Engineer: The target is a YciI family protein from Hyphomicrobiales: MLFAVLLQDDPERLHLREGHRDEHLAYVAAQGGRIIAVGALRPQPEDEPQGALWLVHADTKEAAQALVEGDPFFKLGLRRSVYIFHWRKGVWSEPFARCMSTIDGETNT

The starting design is a 93-residue minibinder: SLSRKEKISIAVNAVDDMIELAGGKEGFKALYNLEDDEELIDFAVDLGGIMVEAVAFMYGENADFENEDLYSEEEEAEIAEELEEELKKKFNQ

Structure prediction before any mutation:
Amino acid sequence: MLFAVLLQDDPERLHLREGHRDEHLAYVAAQGGRIIAVGALRPQPEDEPQGALWLVHADTKEAAQALVEGDPFFKLGLRRSVYIFHWRKGVWSEPFARCMSTIDGETNT
Amino acid sequence: SLSRKEKISIAVNAVDDMIELAGGKEGFKALYNLEDDEELIDFAVDLGGIMVEAVAFMYGENADFENEDLYSEEEEAEIAEELEEELKKKFNQ
């Protein structure tokens, strides 16, 4: 299943992003493609990121939660809030639909 | 509250940041097995659409993100067209 994960950062802890970015990126890369995409969210273009969106392939919402909780940023307390939503909306382009269907070697619907 | 145009701008910047993090357009295409710039744009527009909804939830506090009625089909198409336009401008196409 596809989940959207919305993450809000604690504004008093944003320094944790800089000091632990490599560990965070390594964690994301190590998840076997289950974390399909990570995007940082800025209130204004010139601002530092203050949140993130992840696209996650998981069997359950609980499995998606576990992916979030394994992240160094979560363990260090950067994330003030975590919202996890099942995502089935929209008409996907061919390359996007292809990407969503090939995670973990799955080729089914 | 943010206007639709402001949400689209935030989403475009988020997608652009993801492309830069992947090593530019070539790195991004390699990461997602995209064949050319046309597939890159189509993929990025879909990501951008999800980012617009995430921004609406996170900064607008007005939307139930699990609720499929946030935008009509017509509004989603308008958002997708605007996203494509803005992303192409960033890519010099």

Where do they meet?

Analyst: The binder's third helix lies across the target's strands, near Leu6, Leu55 and Phe85, and reaches target Trp87, Trp92 and Phe96. Its first two helices meet the target between Ile36 and Arg42, and a binder loop approaches target Lys61. All structures and binding effects here are computed, not measured.

Engineer: In the model, does Y32I tighten or loosen the complex?

Analyst: It loosens it greatly. Binder Tyr32, in the second helix, hydrogen-bonds to the backbone of target Ile36 and rests against Ile36 and Cys99. Isoleucine lacks both the hydroxyl and the reach, which may be why the variant cannot be placed reliably. The starting design remains the current lead.

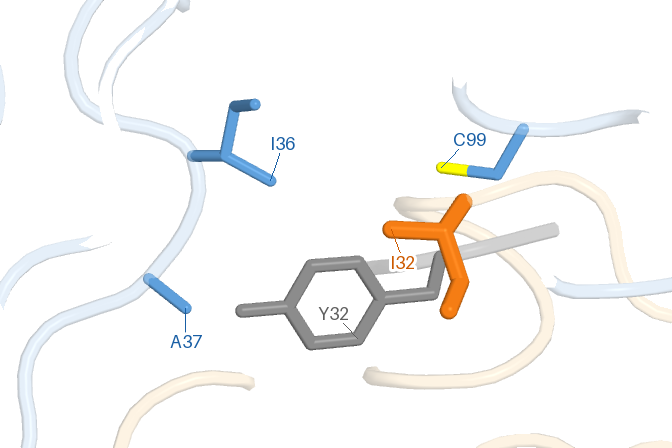
Y32I near target Ile36, Ala37 and Cys99, with the old side chain gray, the new one orange and target residues blue. Only one of the repeated predictions is pictured each time, with dashes for its possible hydrogen bonds; the discussion ignores those that don't recur across predictions.

Engineer: How do you rate A14S with F65P?

Analyst: Beneficial, the predictions say, and both mutations carry forward. Binder Ser14, in the first helix, adds a hydrogen bond to target Ala40's backbone. In the binder loop, Pro65 gives up phenylalanine's contacts with target Ala4, Leu6 and Trp87, keeps Phe85, and gains a backbone hydrogen bond to Lys89. Proline may stiffen the loop, but neither mutation can be credited alone.

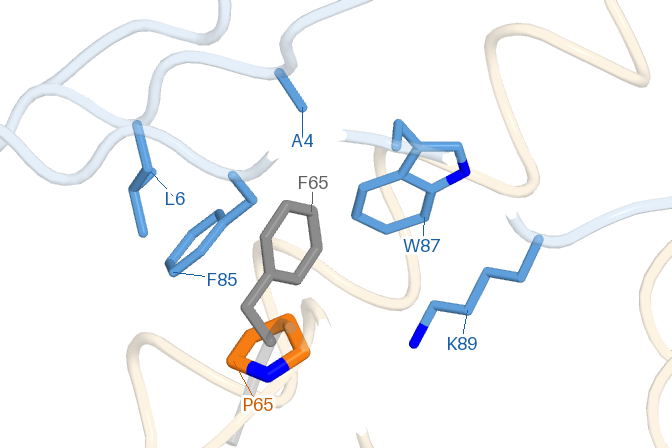
F65P beside target Ala4, Leu6, Phe85, Trp87 and Lys89.

Engineer: Would I50L with E68K be a step backward or forward?

Analyst: Backward: predicted binding worsens. In the binder's third helix, Leu50 keeps target Leu55 and Trp87 but loses Trp92. In its loop, Lys68 loses the backbone hydrogen bond to target Lys89. Either the altered branching or the reversed charge could be responsible.

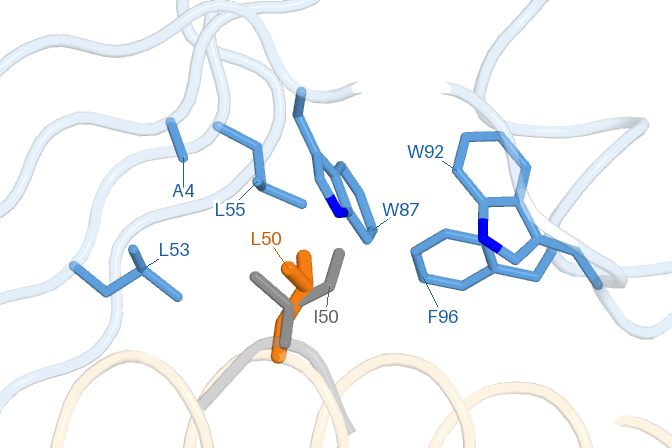
I50L among target Leu55, Trp87, Trp92 and Phe96.

Engineer: Following E66K, how does the binder compare with the current lead?

Analyst: It is predicted to bind worse. Binder loop residue Glu66 forms salt bridges with target Lys61 and Arg88, lies against Phe85 and His86, and hydrogen-bonds to the His86 backbone. Lysine holds none of these contacts, plausibly because a positive charge suits those basic neighbors poorly.

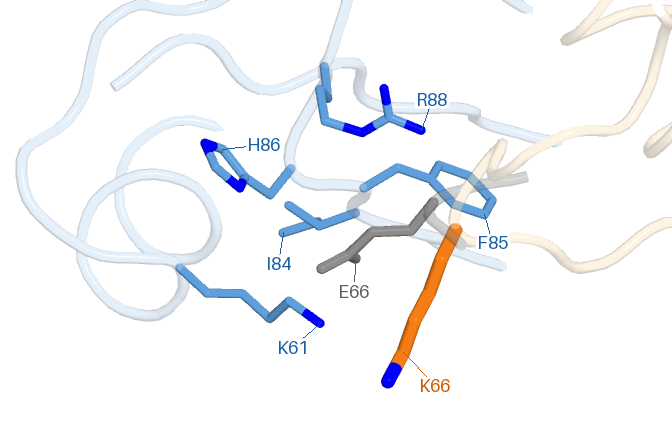
E66K beside target Lys61, Phe85, His86 and Arg88.

Engineer: Is the variant with S14M and F57M a weaker or stronger partner?

Analyst: Much weaker, it appears from the model. Binder Met14 trades serine's hydrogen bond for contacts with target Gly39, Leu41 and Leu53. Binder Phe57, in the third helix, covers target Leu6, Tyr83 and Phe85, whereas methionine reaches only Phe85. Salt bridges to target Lys61 and Lys89 also go. This step cannot divide the blame between the mutations.

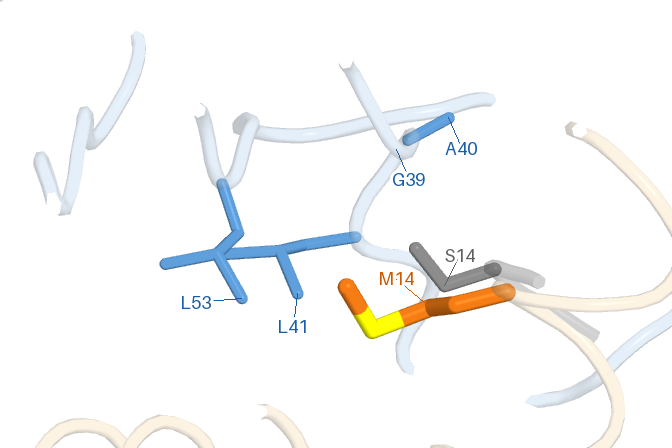
S14M beside target Gly39, Ala40, Leu41 and Leu53.

Engineer: Is binding better after E53L, or not?

Analyst: No, it is predicted to be worse. Binder Glu53, in the third helix, leans on target Trp87 and forms a salt bridge with Lys89. Leucine keeps the tryptophan contact but cannot pair with a charge, suggesting that the acid matters here.

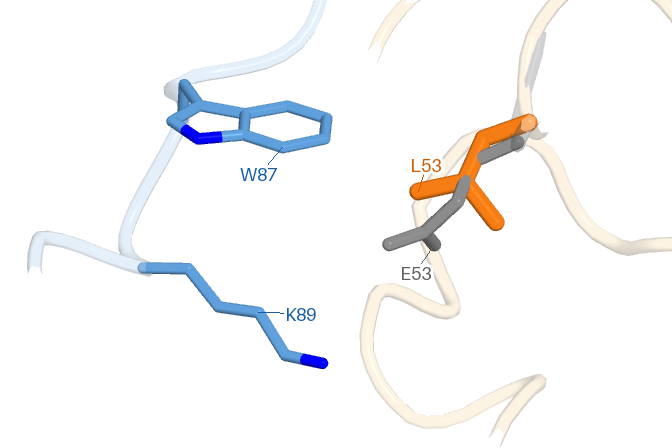
E53L beside target Trp87 and Lys89.

Engineer: Does M58K tighten or loosen the modelled complex?

Analyst: Neither; predicted binding is about the same, so the binder keeps Met58. This third-helix residue touches target Gln8 and Leu41, while lysine only grazes Leu6 and Gln8. The methionine's packing seems to contribute little.

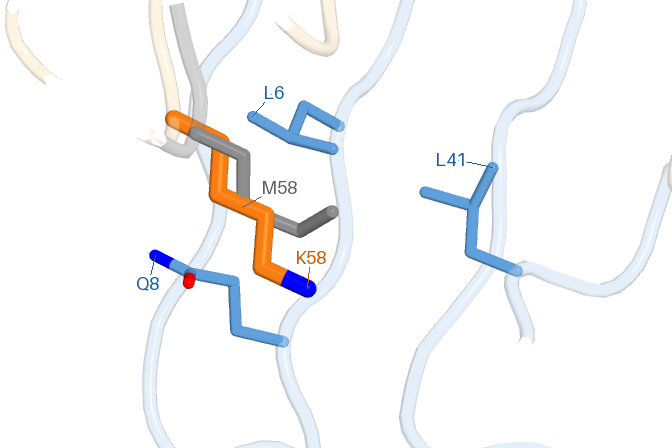
M58K near target Leu6, Gln8 and Leu41.

Engineer: How do you rate N13H with D46H?

Analyst: Very harmful, most likely; the model finds no dependable arrangement for the complex. Binder Asn13, in the first helix, only brushes target Pro45. Binder Asp46, in the third, sits against target Trp92 and Phe96 and hydrogen-bonds to both the backbone and side chain of Ser93. A bulkier histidine could disrupt that network, though the pair doesn't isolate it.

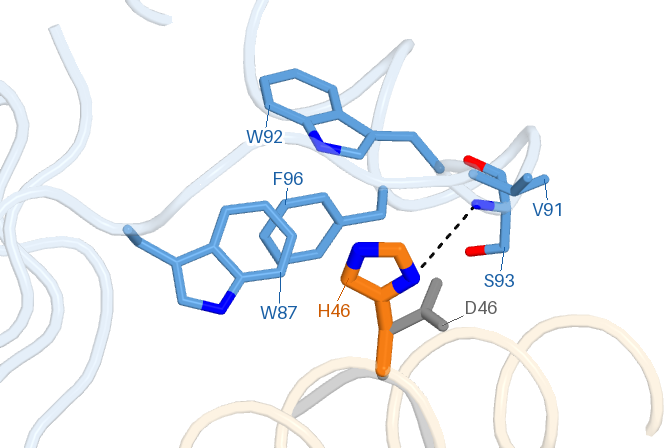
D46H beside target Trp92, Ser93 and Phe96.

Engineer: Would N67K be a step backward or forward?

Analyst: Forward in predicted binding, and it joins A14S and F65P in the current lead. Binder loop residue Asn67 hydrogen-bonds to target Arg88, whereas lysine has no lasting contact. Elsewhere, binder Ile50 regains a contact with target Phe96. The benefit may be indirect, since the contacts at the mutated position don't explain it.

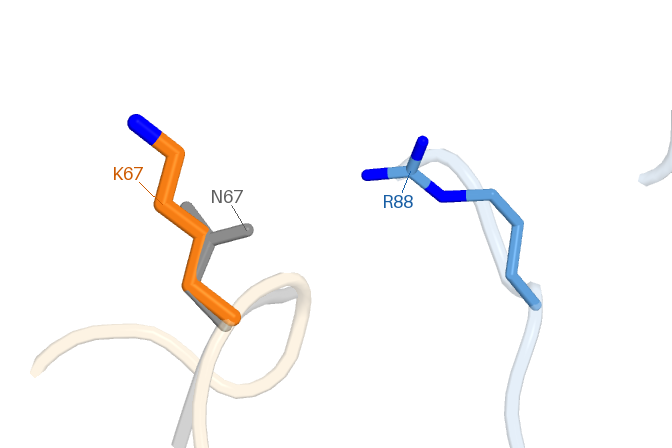
N67K near target Arg88.

Engineer: Following E68F, how does the binder compare with that lead?

Analyst: It binds worse in the model. Binder Phe68 settles against target Ala4, Leu6, Phe85 and Trp87, but its backbone hydrogen bond to Lys89 disappears. Binder Glu53 also loses its hold on target Trp87 and Lys89. Burying the ring apparently costs more in existing interactions than it returns.

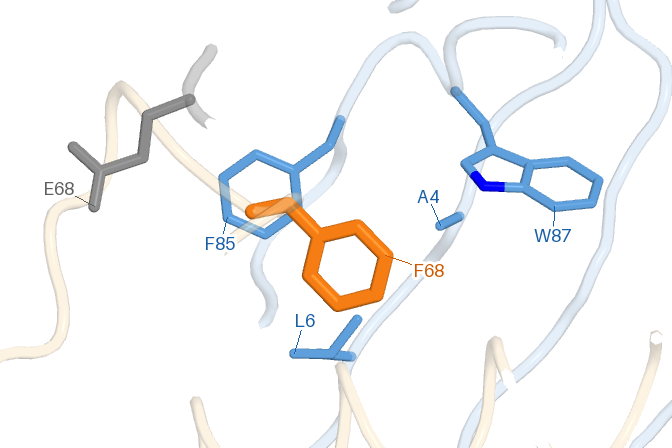
E68F by target Ala4, Leu6, Phe85 and Trp87, with the old binder laid onto the new pose.

Engineer: Is the E66N variant a weaker or stronger partner?

Analyst: Far weaker, by prediction. Binder Glu66 pairs with target Lys61 and rests on Phe85 and His86; the shorter, neutral asparagine keeps no stable contact. Both backbone hydrogen bonds from the binder loop to target Lys89 vanish too. Since lysine also fares poorly here, glutamate probably anchors the loop, though why asparagine does more harm is unclear.

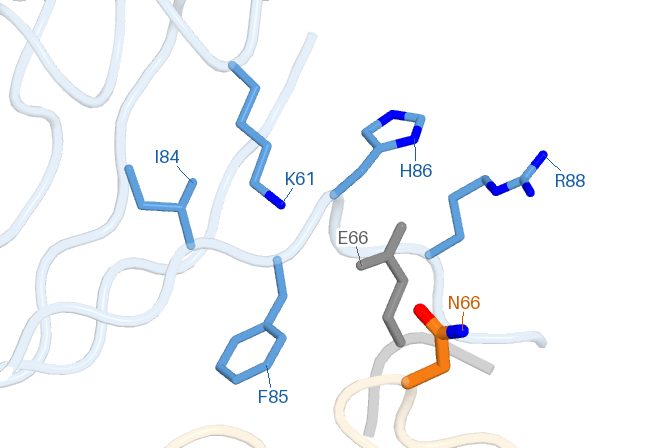
E66N beside target Lys61, Phe85, His86 and Arg88.

Engineer: Is binding better after I50F with E53M, or not?

Analyst: No, computed binding is worse. Binder Phe50 touches the same target residues as isoleucine: Leu55, Trp87, Trp92 and Phe96. Binder Met53 keeps target Trp87 but loses the Lys89 salt bridge, and the loop's backbone bonds to that lysine go too. This echoes E53L, although the larger ring may also contribute.

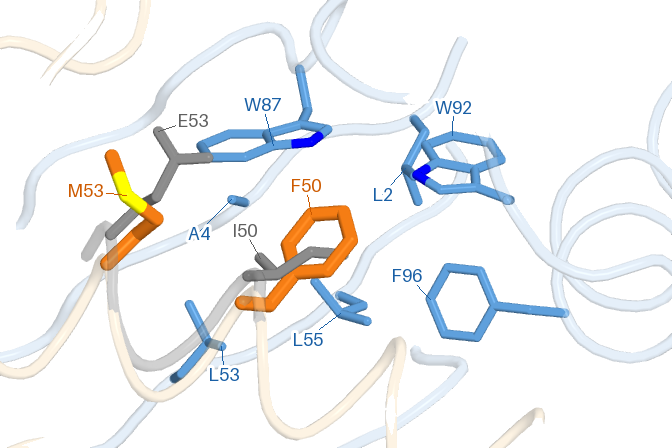
I50F and E53M near target Leu55, Trp87, Trp92 and Phe96.

Engineer: Do I10V and D36N together tighten or loosen the complex?

Analyst: Neither; modelled binding is essentially unchanged, and the pair is not kept. Binder position 10, in the first helix, skims target Leu41, Arg42 and Pro43 with either side chain. Binder loop position 36 has no persistent target contact as acid or amide, so there seems little to disturb.

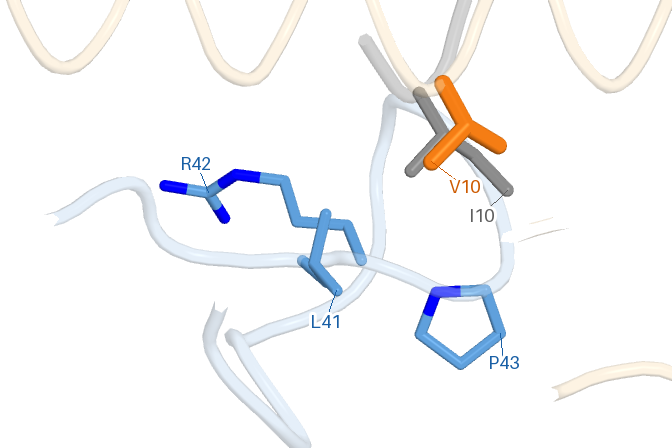
I10V near target Leu41, Arg42 and Pro43.

Engineer: How do you rate Y59F?

Analyst: Harmful, most likely, going by the prediction. Binder Tyr59, in the third helix, has no stable target contact. Removing its hydroxyl brings a contact with target Pro43, while binder Glu68 loses its backbone bond to target Lys89. The local contacts don't account for the decline.

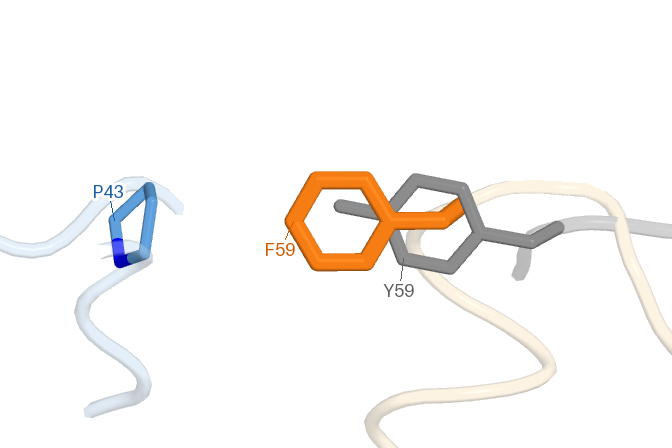
Y59F near target Pro43.

Engineer: Would I10V alone be a step backward or forward?

Analyst: More like standing still, in the model. Valine is one carbon smaller and makes the same glancing approach to target Leu41, Arg42 and Pro43. That carbon appears dispensable, but with no gain the current lead keeps Ile10.

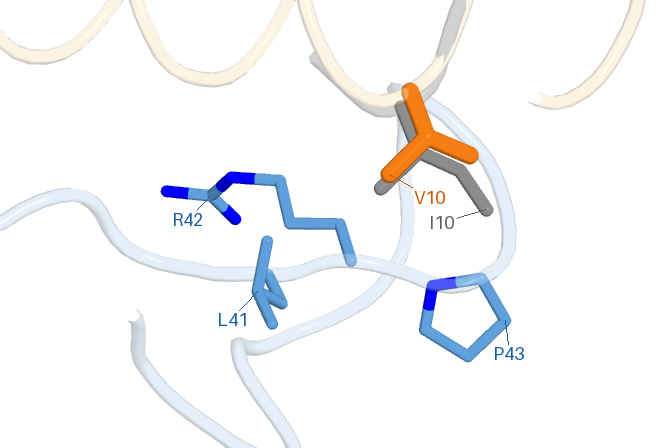
I10V beside target Leu41, Arg42 and Pro43.

Engineer: Following F57M alone, how does the binder compare with the current lead?

Analyst: It is predicted to bind far worse. Binder Met57 still reaches target Leu6 and Phe85 but loses Tyr83, and binder Leu47 and Ile50 slip off target Leu55 and Phe96, respectively. So this mutation is damaging even without S14M. A flexible chain seems a poor substitute for a flat ring against two aromatic neighbors.

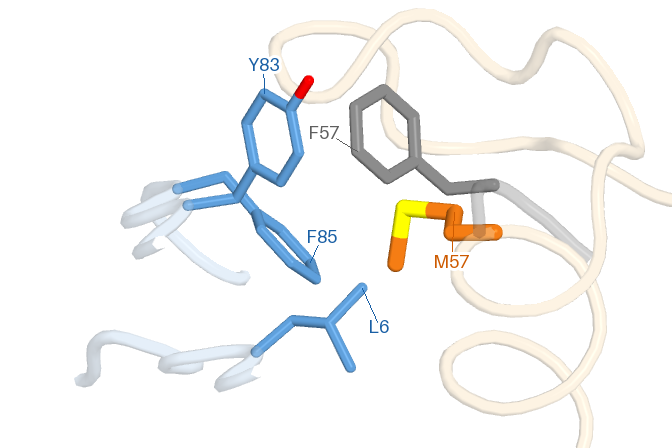
F57M beside target Leu6, Tyr83 and Phe85.

Engineer: Is the M18Q variant a weaker or stronger partner?

Analyst: Apparently neither, by prediction, so the binder keeps Met18. This first-helix residue lies along target Ala37, Val38 and Gly39. Glutamine retains the last two, suggesting that a polar chain of similar length can serve here.

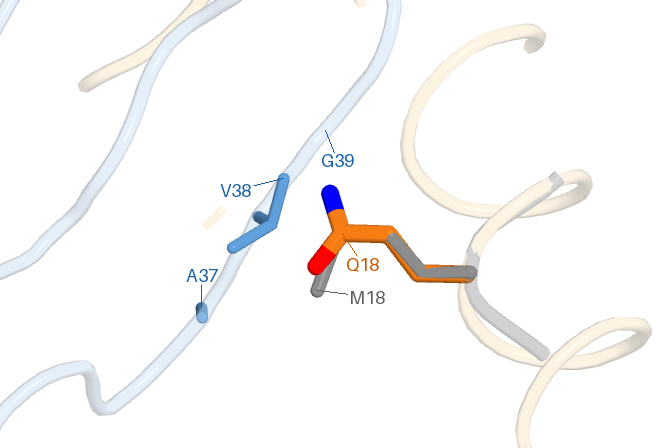
M18Q along target Ala37, Val38 and Gly39.

Engineer: Is binding better after E68K alone, or not?

Analyst: No, it is expected to be worse. Binder Lys68 loses the backbone hydrogen bond to target Lys89 and hardly touches that residue. Phenylalanine loses the same bond, so glutamate may help position the loop backbone; with lysine, repulsion from the target's basic residues could also play a part.

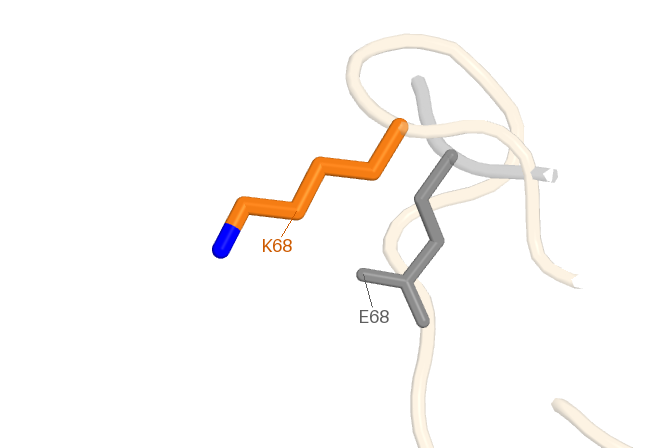
E68K, with no target residue close enough to be drawn.

Engineer: Do M18L and F57L together tighten or loosen the complex?

Analyst: They loosen the modelled complex greatly. Binder Leu18 gives up methionine's packing and only grazes target Val38. Binder Leu57 keeps target Phe85 but loses Leu6 and Tyr83, and the salt bridge to target Lys89 breaks. Given F57M, the missing ring is a plausible cause, but M18L may share the blame.

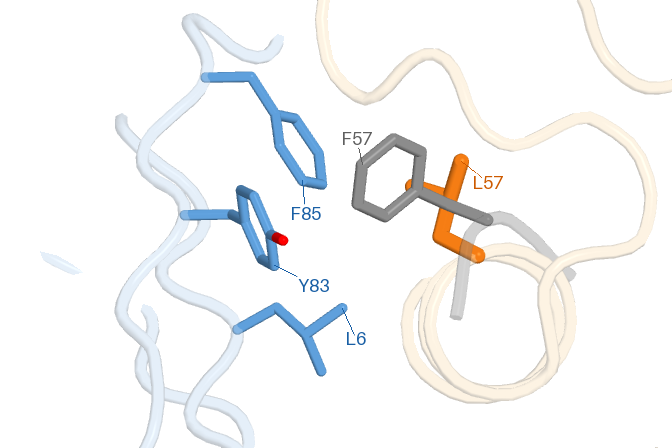
F57L beside target Leu6, Tyr83 and Phe85.

Engineer: Which design is best overall?

Analyst: The one carrying A14S, F65P and N67K, which has a confidently modelled interface and is predicted to bind far better than the start: SLSRKEKISIAVNSVDDMIELAGGKEGFKALYNLEDDEELIDFAVDLGGIMVEAVAFMYGENADPEKEDLYSEEEEAEIAEELEEELKKKFNQ

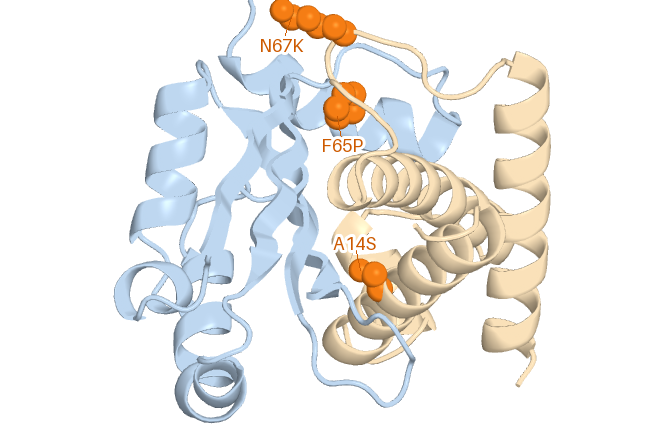
The final complex, with the target pale blue, the binder pale orange and side chains that differ from the start as orange spheres.

Engineer: What does this target want from a binder?

Analyst: The predictions favor a well-fitted hydrophobic center with specific polar contacts around it. On the binder, that means an aromatic Phe57 against target Leu6, Tyr83 and Phe85, and acidic Glu53 and Glu66 facing target Lys89 and Lys61. They also favor binder Tyr32, with its hydrogen bond to target Ile36's backbone, and Glu68 in a loop whose backbone meets target Lys89.

Binder Ile50 among the target's tryptophans, Asp46 at target Ser93, a small polar Ser14 and a rigid Pro65 all look favorable, though the evidence comes from paired mutations. Binder Lys67 is favored without a steady contact, while positions 10, 18, 36 and 58 tolerate at least some change.

The predictions argue against removing the rings at binder positions 32 and 57, neutralizing or reversing the acids at 53, 66 and 68, and adding hydrophobic contact at the expense of the bonds to target Lys89.